Interface edits in an antibody Fv directed at a bacterial DUF4926 domain-containing protein

The starting design was an antibody Fv, modelled with its heavy chain (HC) mainly against the strands of a bacterial DUF4926 domain-containing protein and its light chain (LC) reaching the adjoining loops. All structures and effects were computed predictions, and nothing was measured in the laboratory.

Target sequence: MFKELDIAVLRRDVPEHDLKSGDIGAIVHCYDVGEMYEVEFVDAGGKTVALLTLGAADIRAMDGSEILHVRGLEKAAA

Starting design: VH: QVQLVQSGAEVKKPGSSVKVSCKASGYNLSRRELHWVRQAPGQGLEWIGYISISRGKIEYNQNFKDKATITADESTNTAYMELSSLRSEDTAFYFCARYPPIESYWGQGTTVTVSS VL: DIQLTQSPSSLSASVGDRVTMSCKSSQSLLDTTFGRNDFAWYQQKPGKAPKLLIYWAKNLASGVPSRFSGSGSGTDFTLTISSLQPEDIATYYCHQPFSGWTFGGGTKLEIK

This is the structural model for those sequences.
């Protein structure tokens, strides 16, 4: 279960937004229905890459045995 | 509790303009798309466009590109839609609505009447 | 440009009847990344804003009676009311939010 401002780790690629499994987002809203969340993915400059409605099948908590790293974004399609 | 409250009814002359407001409470307007929809008397729902403050994006239905201007003011958590060069066929109910579809939040509607 | 075509445009039924109405999309609305359809059903009563009934084609929105259900995938969608009640008098709209918003033309439901 996630709360607002929790970190969520993406479980699958989302190619239409240039997001990949392992990318980190923040929970910005928790829905009452179906353990659904609004998750914001932000680049290092503070620009929102995507705001996605995701469920428990799409995200997980960070494991304490994980090392954080950065991933460069590809050129966005118009 | 999430709420969208729109400005009051307007009666306008042809050729004038009108600016309808939509004040959001219970959430930050910048976090979600805010859409505008119109409904002429006895007719269906017609999408006008939306604004996403966080993504810096405004998009219009092609039919409204030269008619509607959508803006927002983050400091007051309020979105606006201005209609220019009003004609009688612009007489309608105008709604603001928050996306996404899991939770349905619509304003109460604003009647705009254009008559000579 | 996604078009939604609803049928029938109007429908008359008795209390207790099972009511169905359909919506067809000019393009598939299935999001293969998440396995869900970007498609919703709305109810609108006169003088009121539309009310969400069904999201993602088949998920019942909070507070909506269980007699409402949605089905279909891709391009063909159906709204069903299992036992029509007097308060279900309304116009029903299908909706897609994927590429701009599109609404169907509506199905006006009346009680005999």
């Amino acid at each position: 279960m996630f709360k607002e401002l929790d970190i969520a780790v993406l479980r699958r690629d989302v190619p239409e937004h240039d997001l990949k499994s392992g990318d980190i987002g923040a929970i910005v809203h928790c829905y009452d229905v179906g353990e659904m969340y609004e998750v914001e993915f932000v680049d290092a400059g503070g620009k929102t890459v995507a705001l996605l409605t995701l469920g428990a099948a799409d995200i997980r908590a960070m494991d304490g045995s994980e090392i954080l790293h950065v991933r460069g974004l590809e050129k966005a399609a118009a | 509790q999430v709420q969208l409250v729109q400005s009051g009814a307007e009666v306008k002359k042809p050729g004038s303009s009108v600016k309808v407001s939509c004040k959001a409470s219970g959430y930050n307007l910048s976090r979600r798309e805010l859409h505008w929809v119109r409904q002429a008397p006895g007719q269906g729902l017609e999408w006008i466009g939306y604004i996403s403050i966080s993504r810096g994006k405004i998009e219009y239905n092609q039919n409204f590109k030269d008619k509607a201007t959508i803006t927002a003011d983050e400091s007051t958590n309020t979105a606006y839609m201005e209609l220019s060069s009003l004609r009688s066929e612009d007489t309608a109910f105008y709604f603001c609505a928050r996306y996404p579809p899991i939770e349905s939040y619509w304003g109460q509607g604003t009647t705009v009447t254009v008559s000579s | 440009d996604i078009q939604l075509t609803q049928s029938p445009s109007s429908l008359s039924a008795s209390v207790g009847d099972r009511v169905t109405m359909s919506c067809k999309s000019s393009q598939s609305l299935l999001d293969t990344t998440f396995g869900r359809n970007d498609f919703a059903w709305y109810q609108q009563k006169p003088g009121k804003a539309p009310k969400l009934l069904i999201y993602w084609a088949k998920n019942l929105a909070s507070g909506v009676p269980s007699r409402f259900s949605g089905s279909g995938s891709g391009t063909d969608f159906t709204l069903t009311i299992s036992s029509l009640q007097p308060e279900d008098i309304a116009t029903y709209y299908c909706h897609q939010p994927f590429s701009g918003w599109t609404f169907g033309g509506g199905t006006k439901l009346e009680i005999k």

Residues were numbered sequentially along each chain, and those without an HC or LC label belong to the target. In CDR-H3, HC I102 lay against target Y31, M36 and T53, while HC E103 hydrogen-bonded to H29. In CDR-L1, LC T33 and LC F34 engaged the target loop spanning R12 to E16, and LC R36 reached the backbone of T53.

Step 1. HC P100F/I102E replaced a proline with no consistent target contact and the isoleucine resting on target Y31, M36 and T53. For binding to the target, the pair was predicted to be detrimental, and the starting design remained the working design. The variant could not be placed reliably. A carboxylate on this largely nonpolar patch was probably costly, although the added ring may also have crowded the loop.

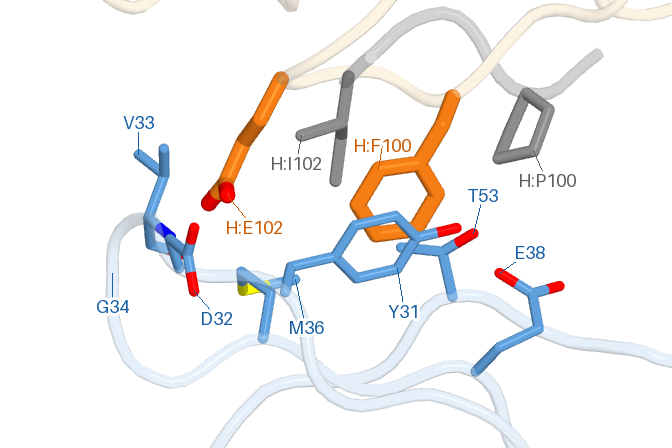
HC P100F/I102E overlaid on the earlier pose near target Y31, M36, E38 and T53, with old side chains gray, new ones orange and target residues blue. In every panel, a dashed line is a polar contact in that particular model; the discussion ignores those that don't recur across predictions.

Step 2. LC F34Q/Y55F changed the ring nestled among target R12, V14, L54 and D58, and a framework tyrosine that grazed V33. Following these edits, predicted binding was reduced, and they were dropped. No dependable binding mode emerged. Glutamine would be a poor substitute for an aromatic ring against valine and leucine, but its effect was not separated from the loss of the tyrosine hydroxyl.

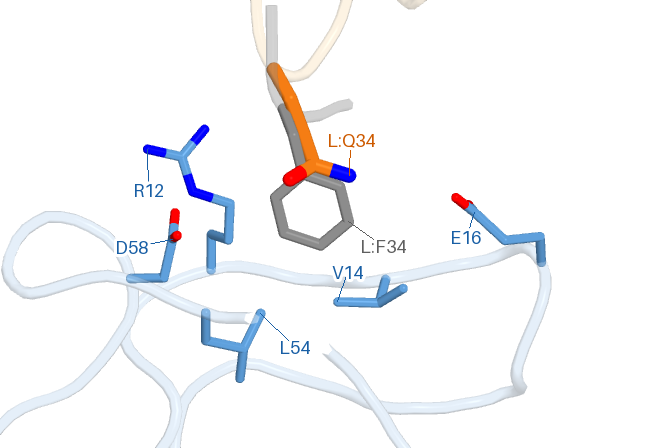
LC F34Q overlaid on the earlier pose, with target R12, V14, L54 and D58.

Step 3. HC P100T/LC Y55R altered the proline that lacked a stable partner and the tyrosine near target V33. The variant's predicted affinity was similar to that of the working design, which was retained. HC T100 rested against target Y31 and hydrogen-bonded to it, while LC R55 only brushed V33. LC T33 gained contact with V14 but lost its backbone hydrogen bond to R12, and HC E103 lost its bond to H29, so gains and losses may have cancelled.

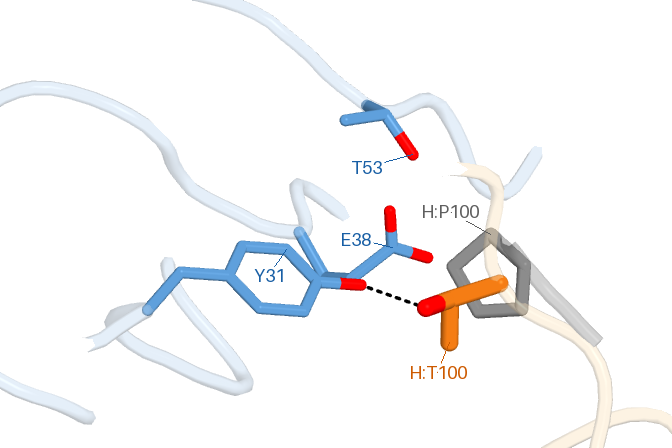
HC P100T with target Y31, E38 and T53.

Step 4. HC E103L/LC Y55F replaced the glutamate that bonded to target H29 and touched Y31, along with the tyrosine beside V33. The computed binding outcome, compared with the working design, was a loss, and neither edit was kept. The model gave no trustworthy complex. Leucine cannot accept a hydrogen bond from histidine, which offered one explanation, although LC Y55F, shared with step 2, could not be excluded.

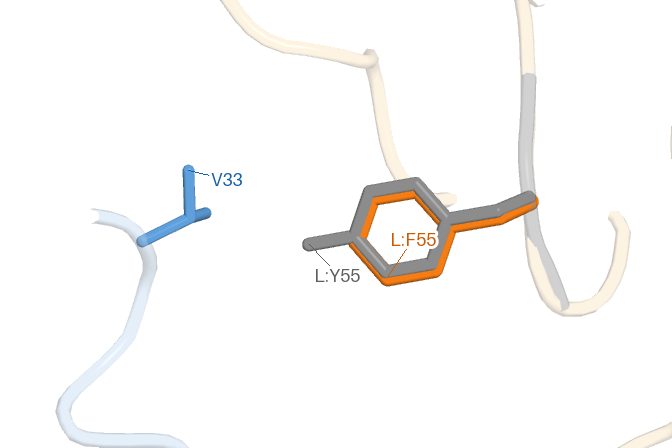
LC Y55F overlaid on the earlier pose, beside target V33.

Step 5. HC R55I/LC R36Q exchanged an arginine that skimmed target T48 and another that hydrogen-bonded to the T53 backbone. The combination was modelled as detrimental to binding and was set aside. Its placement was uncertain. The shorter glutamine may have failed to reach the target backbone, though either edit could have been responsible.

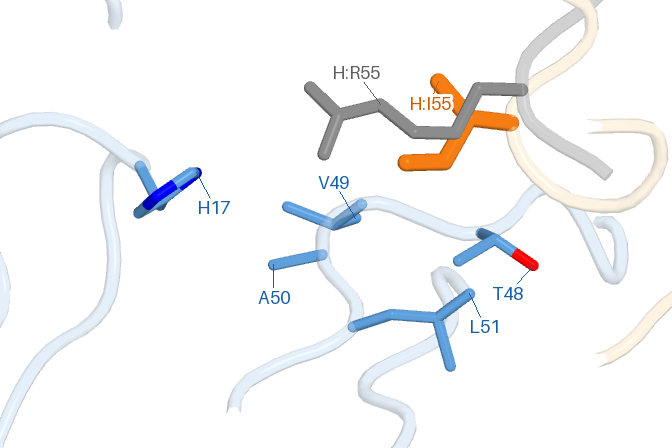
HC R55I with target T48, V49, A50 and L51.

Step 6. LC F34I/Y55E substituted the ring contacting target R12, V14, L54 and D58, and the tyrosine at the edge of V33. After these edits, computed binding was reduced, and the working design stood. No new contacts could be assigned with confidence. Isoleucine, although hydrophobic, may not have filled the space of a flat ring, and the glutamate brought negative charge toward an already acidic target.

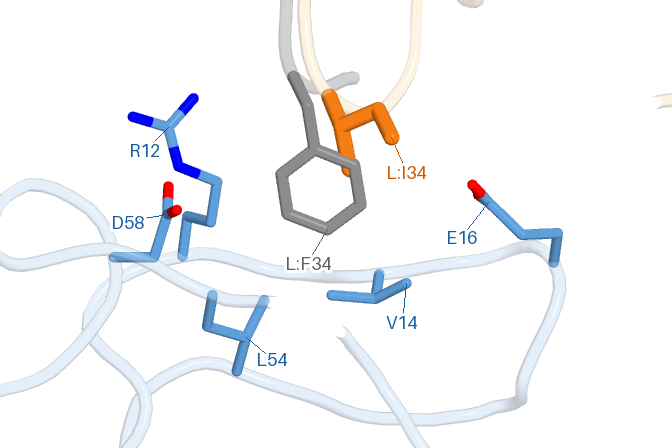
LC F34I overlaid on the earlier pose, with target R12, V14, L54 and D58.

Step 7. HC I102Y/LC R36G changed the isoleucine on target Y31, M36 and T53, and the arginine bonded to the T53 backbone. Expected affinity was lower than for the working design, and the variant was discarded. It adopted no reliable orientation. Tyrosine may have been too large for the isoleucine's site, while glycine removed a hydrogen-bonding side chain and may have loosened CDR-L1.

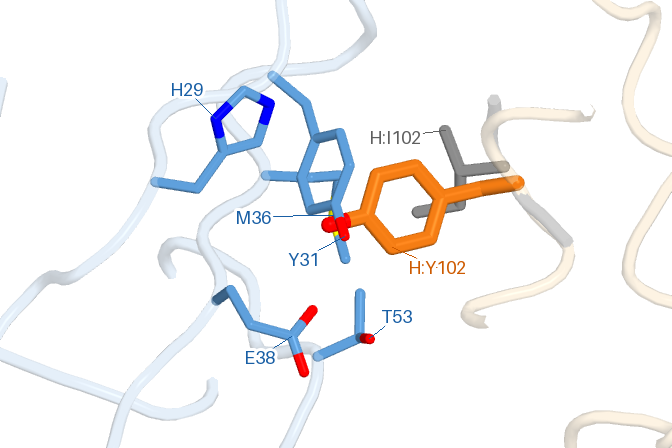
HC I102Y overlaid on the earlier pose, with target H29, Y31, M36, E38 and T53.

Step 8. HC R32F/R55L replaced the arginine lying against target H29 and the one just reaching T48. The predicted binding outcome was a gain, and the variant became the working design. HC F32 contacted target H29, Y31 and E38, and HC L55 covered T48 and A50. Among other shifts, HC E103 bonded to the D32 backbone and HC I102 lost contact with T53. Nonpolar side chains probably fitted this face better than flexible, charged arginines, although neither edit was tested alone.

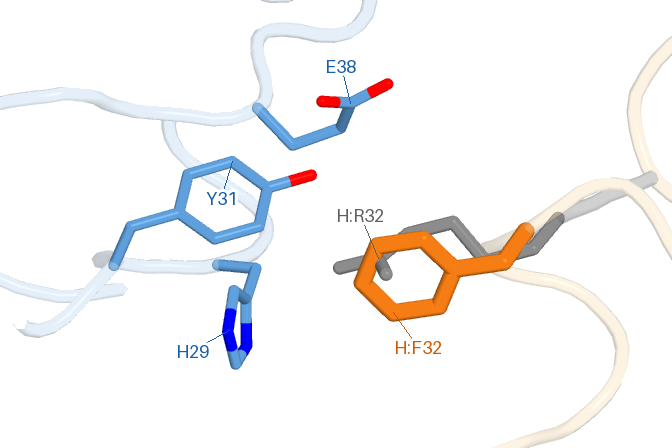
HC R32F with target H29, Y31 and E38.

Step 9. HC P100T/LC P97S changed the HC proline, now touching target E38, and a CDR-L3 proline without lasting target contact. For binding, the pair was predicted to be beneficial and was carried forward. HC T100 lay against target Y31 and hydrogen-bonded to it, whereas LC S97 found no partner. HC P101 and HC I102 gained contact with T53, though HC F32 left Y31 and hydrogen bonds to V28 and T48 were lost. The threonine plausibly helped, but given the even result of step 3, the accompanying edits or the background probably mattered too.

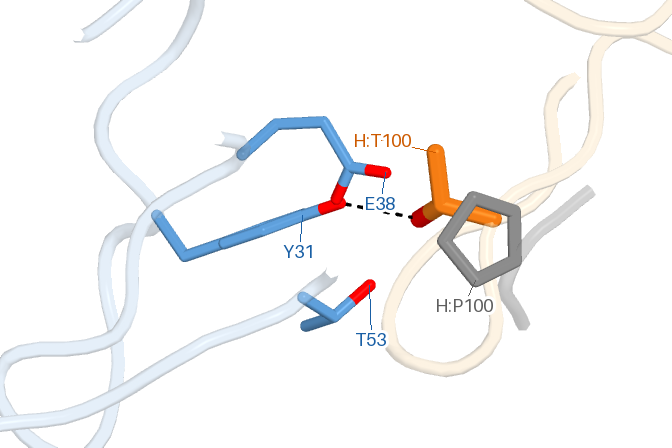
HC P100T beside target Y31, E38 and T53.

Step 10. HC T100M/LC R36T replaced the residues hydrogen-bonded to target Y31 and the T53 backbone, respectively. Following these edits, predicted binding was greatly reduced, and both were rejected. HC M100 touched target H29, Y31 and E38 without the hydrogen bond, and LC T36 made no persistent contact. The broader packing of methionine apparently did not compensate for the lost polar interactions.

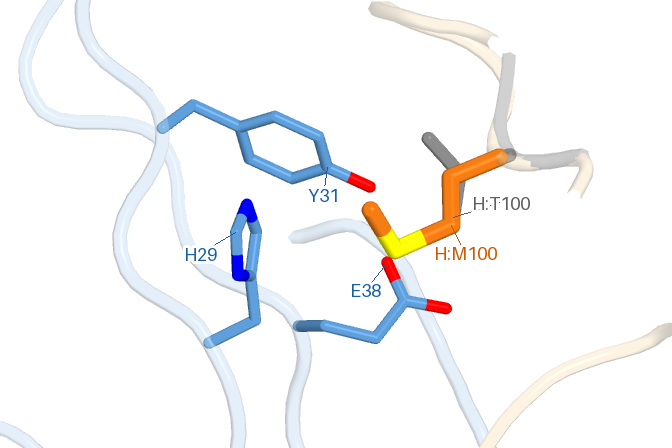
HC T100M with target H29, Y31 and E38.

Step 11. HC F32I/T100K altered the ring against target H29 and the threonine bonded to Y31. Modelled affinity was lower than for the working design, which was kept. HC I32 no longer engaged the target consistently, and HC K100 lay along Y31 without bonding to it. The loss of the aromatic contact, the hydrogen bond or both was the likely cause.

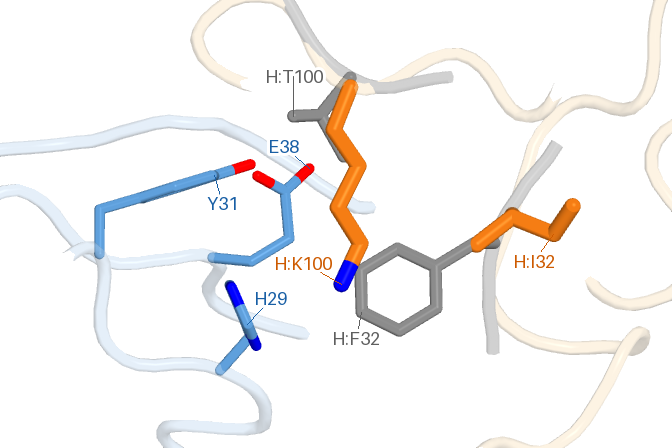
HC F32I/T100K with target H29, Y31 and E38.

Step 12. LC T33K/R36Q changed a threonine that touched target V14, hydrogen-bonded to E16 and made a backbone hydrogen bond to R12, together with the arginine reaching T53. Against the working design, the computed binding outcome was a large loss, and the edits were dropped. No credible arrangement was obtained. Lysine may have been too long for the threonine's close fit, and LC R36Q had also been part of the loss in step 5.

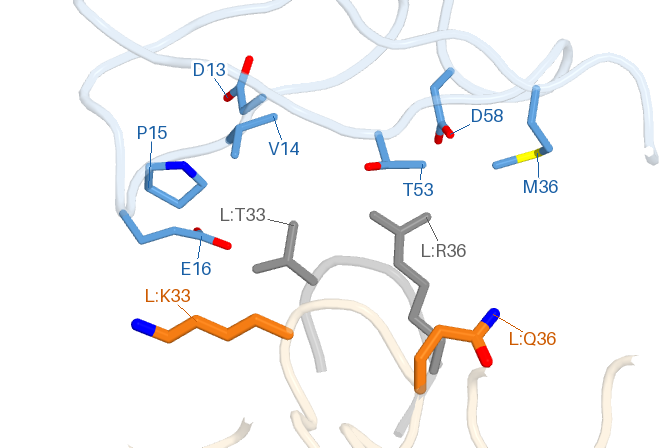
LC T33K/R36Q with target V14, E16, M36 and T53.

Step 13. HC L29F/S54A replaced a leucine with no regular target contact and a serine that lightly touched target T48 and L51. The pair was computed to be beneficial for binding and entered the working design. HC A54 settled against T48, while HC F29 stayed out of contact. HC R31 gained packing against target E40, as did HC E103 against H29. Alanine may have suited the methyl group of T48, and the phenylalanine may have acted indirectly by shaping CDR-H1.

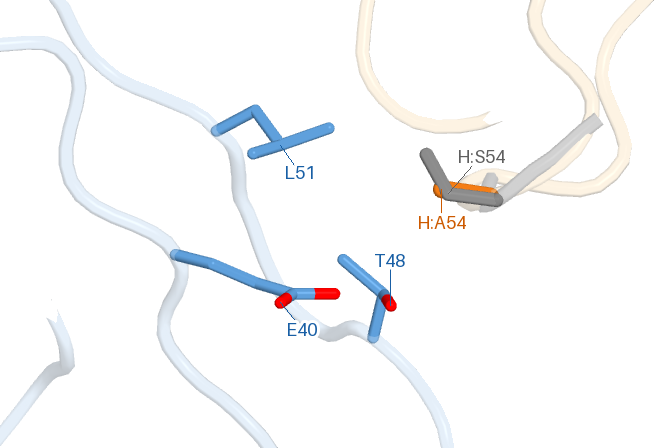
HC S54A with target E40, T48 and L51.

Step 14. HC I58L/LC F98Y changed residues in CDR-H2 and CDR-L3, neither in sustained contact with the target. Following these edits, predicted binding was essentially unaltered, and they were not adopted. Neither new side chain engaged the target, although HC L55 gained contact with L51. Such conservative changes outside the interface probably had little to act on.

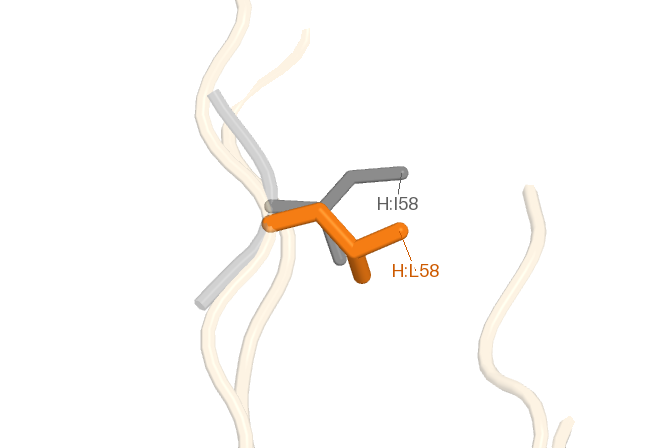
HC I58L, with no target residue close enough to be drawn.

Step 15. HC R31N/LC T33R replaced an arginine that formed a salt bridge with target E40 and lay against L51, and the threonine engaging R12, V14 and E16. Predicted affinity was far lower than for the working design, and the variant was discarded. Its position on the target was unresolved. Asparagine could not preserve the salt bridge, and arginine, like lysine in step 12, may have been too bulky at LC position 33 despite the acidic residues nearby.

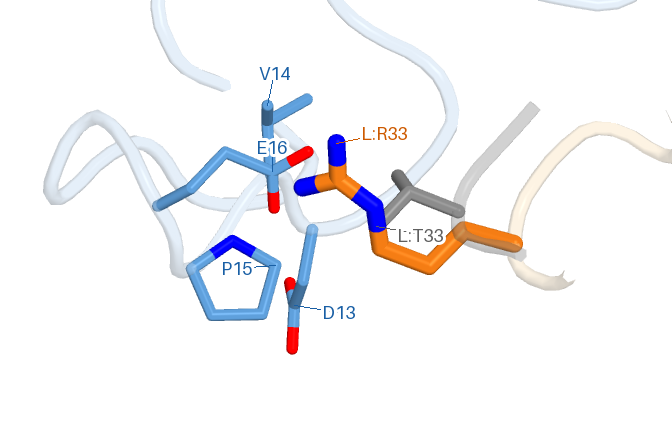
LC T33R overlaid on the earlier pose, with target D13, V14, P15 and E16.

Step 16. HC R98K/LC Y55R changed an arginine that grazed target H29 and the tyrosine now resting on V33. The predicted binding outcome was neither a clear gain nor a loss, so the working design was unchanged. HC K98 had no stable contact, and LC R55 only skimmed V33. HC F32 gained contact with target E38, while HC E103 lost its hold on H29. Both edited positions appeared tolerant of these basic side chains.

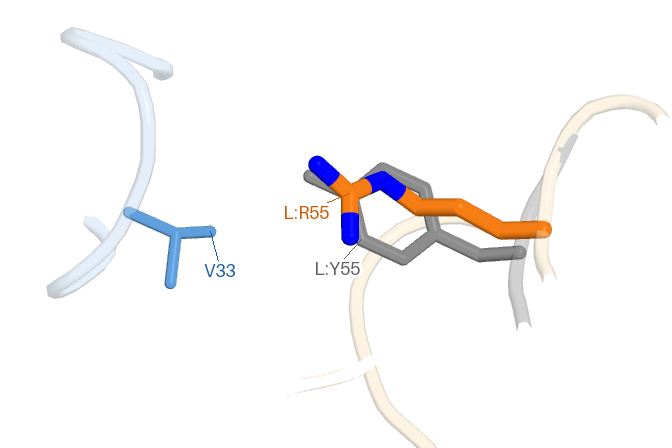
LC Y55R beside target V33.

Step 17. HC I102S/LC Y55D replaced the isoleucine on target Y31, M36 and T53, and the tyrosine on V33. For binding, the pair was predicted to be strongly detrimental and was not kept. HC S102 merely brushed V33, and LC D55 had no enduring contact. Serine was probably too small and polar to cover the patch, and aspartate may have been disfavored near target D32.

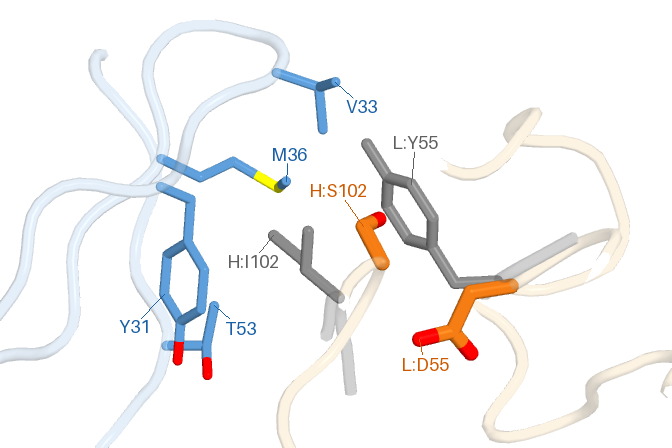
HC I102S/LC Y55D with target Y31, V33, M36 and T53.

The best design overall was that of step 13, carrying HC L29F/R32F/S54A/R55L/P100T and LC P97S. Its predicted binding was far better than that of the starting design, and its interface was modelled with moderate confidence.

Final design: VH: QVQLVQSGAEVKKPGSSVKVSCKASGYNFSRFELHWVRQAPGQGLEWIGYISIALGKIEYNQNFKDKATITADESTNTAYMELSSLRSEDTAFYFCARYTPIESYWGQGTTVTVSS VL: DIQLTQSPSSLSASVGDRVTMSCKSSQSLLDTTFGRNDFAWYQQKPGKAPKLLIYWAKNLASGVPSRFSGSGSGTDFTLTISSLQPEDIATYYCHQSFSGWTFGGGTKLEIK

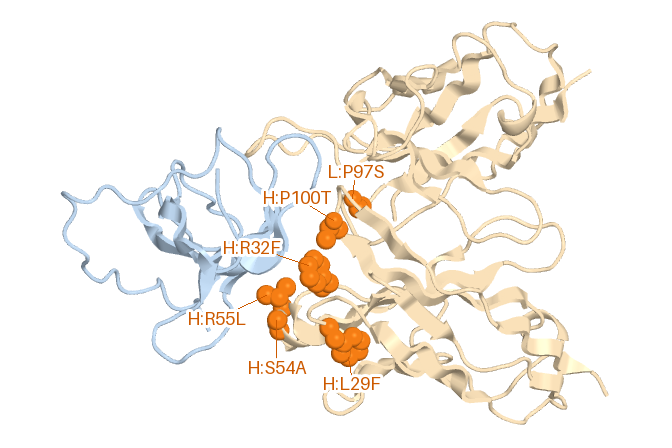
The final complex, with the target pale blue, the binder pale orange and side chains that differ from the start shown as orange spheres.

Because edits came in pairs, preferences at single positions remained inferences. Around target H29, Y31, M36 and T53, the predictions favored a branched aliphatic residue at HC 102, a small hydroxyl-bearing one at HC 100, an aromatic ring at HC 32 and glutamate at HC 103, with the unedited LC W56 alongside. Near target T48 and A50, they favored nonpolar alanine and leucine at HC 54 and HC 55, flanked by HC R31 paired with target E40. In CDR-L1, they favored the compact LC T33 beside target E16, the aromatic LC F34 against V14 and L54, and the long hydrogen-bond donor LC R36 at the T53 backbone. The substitutions to avoid, as far as the predictions showed, were long basic residues at LC 33, nonaromatic ones at LC 34, shorter ones at LC 36, acids at LC 55, large side chains at HC 100, and polar or bulky replacements at HC 102.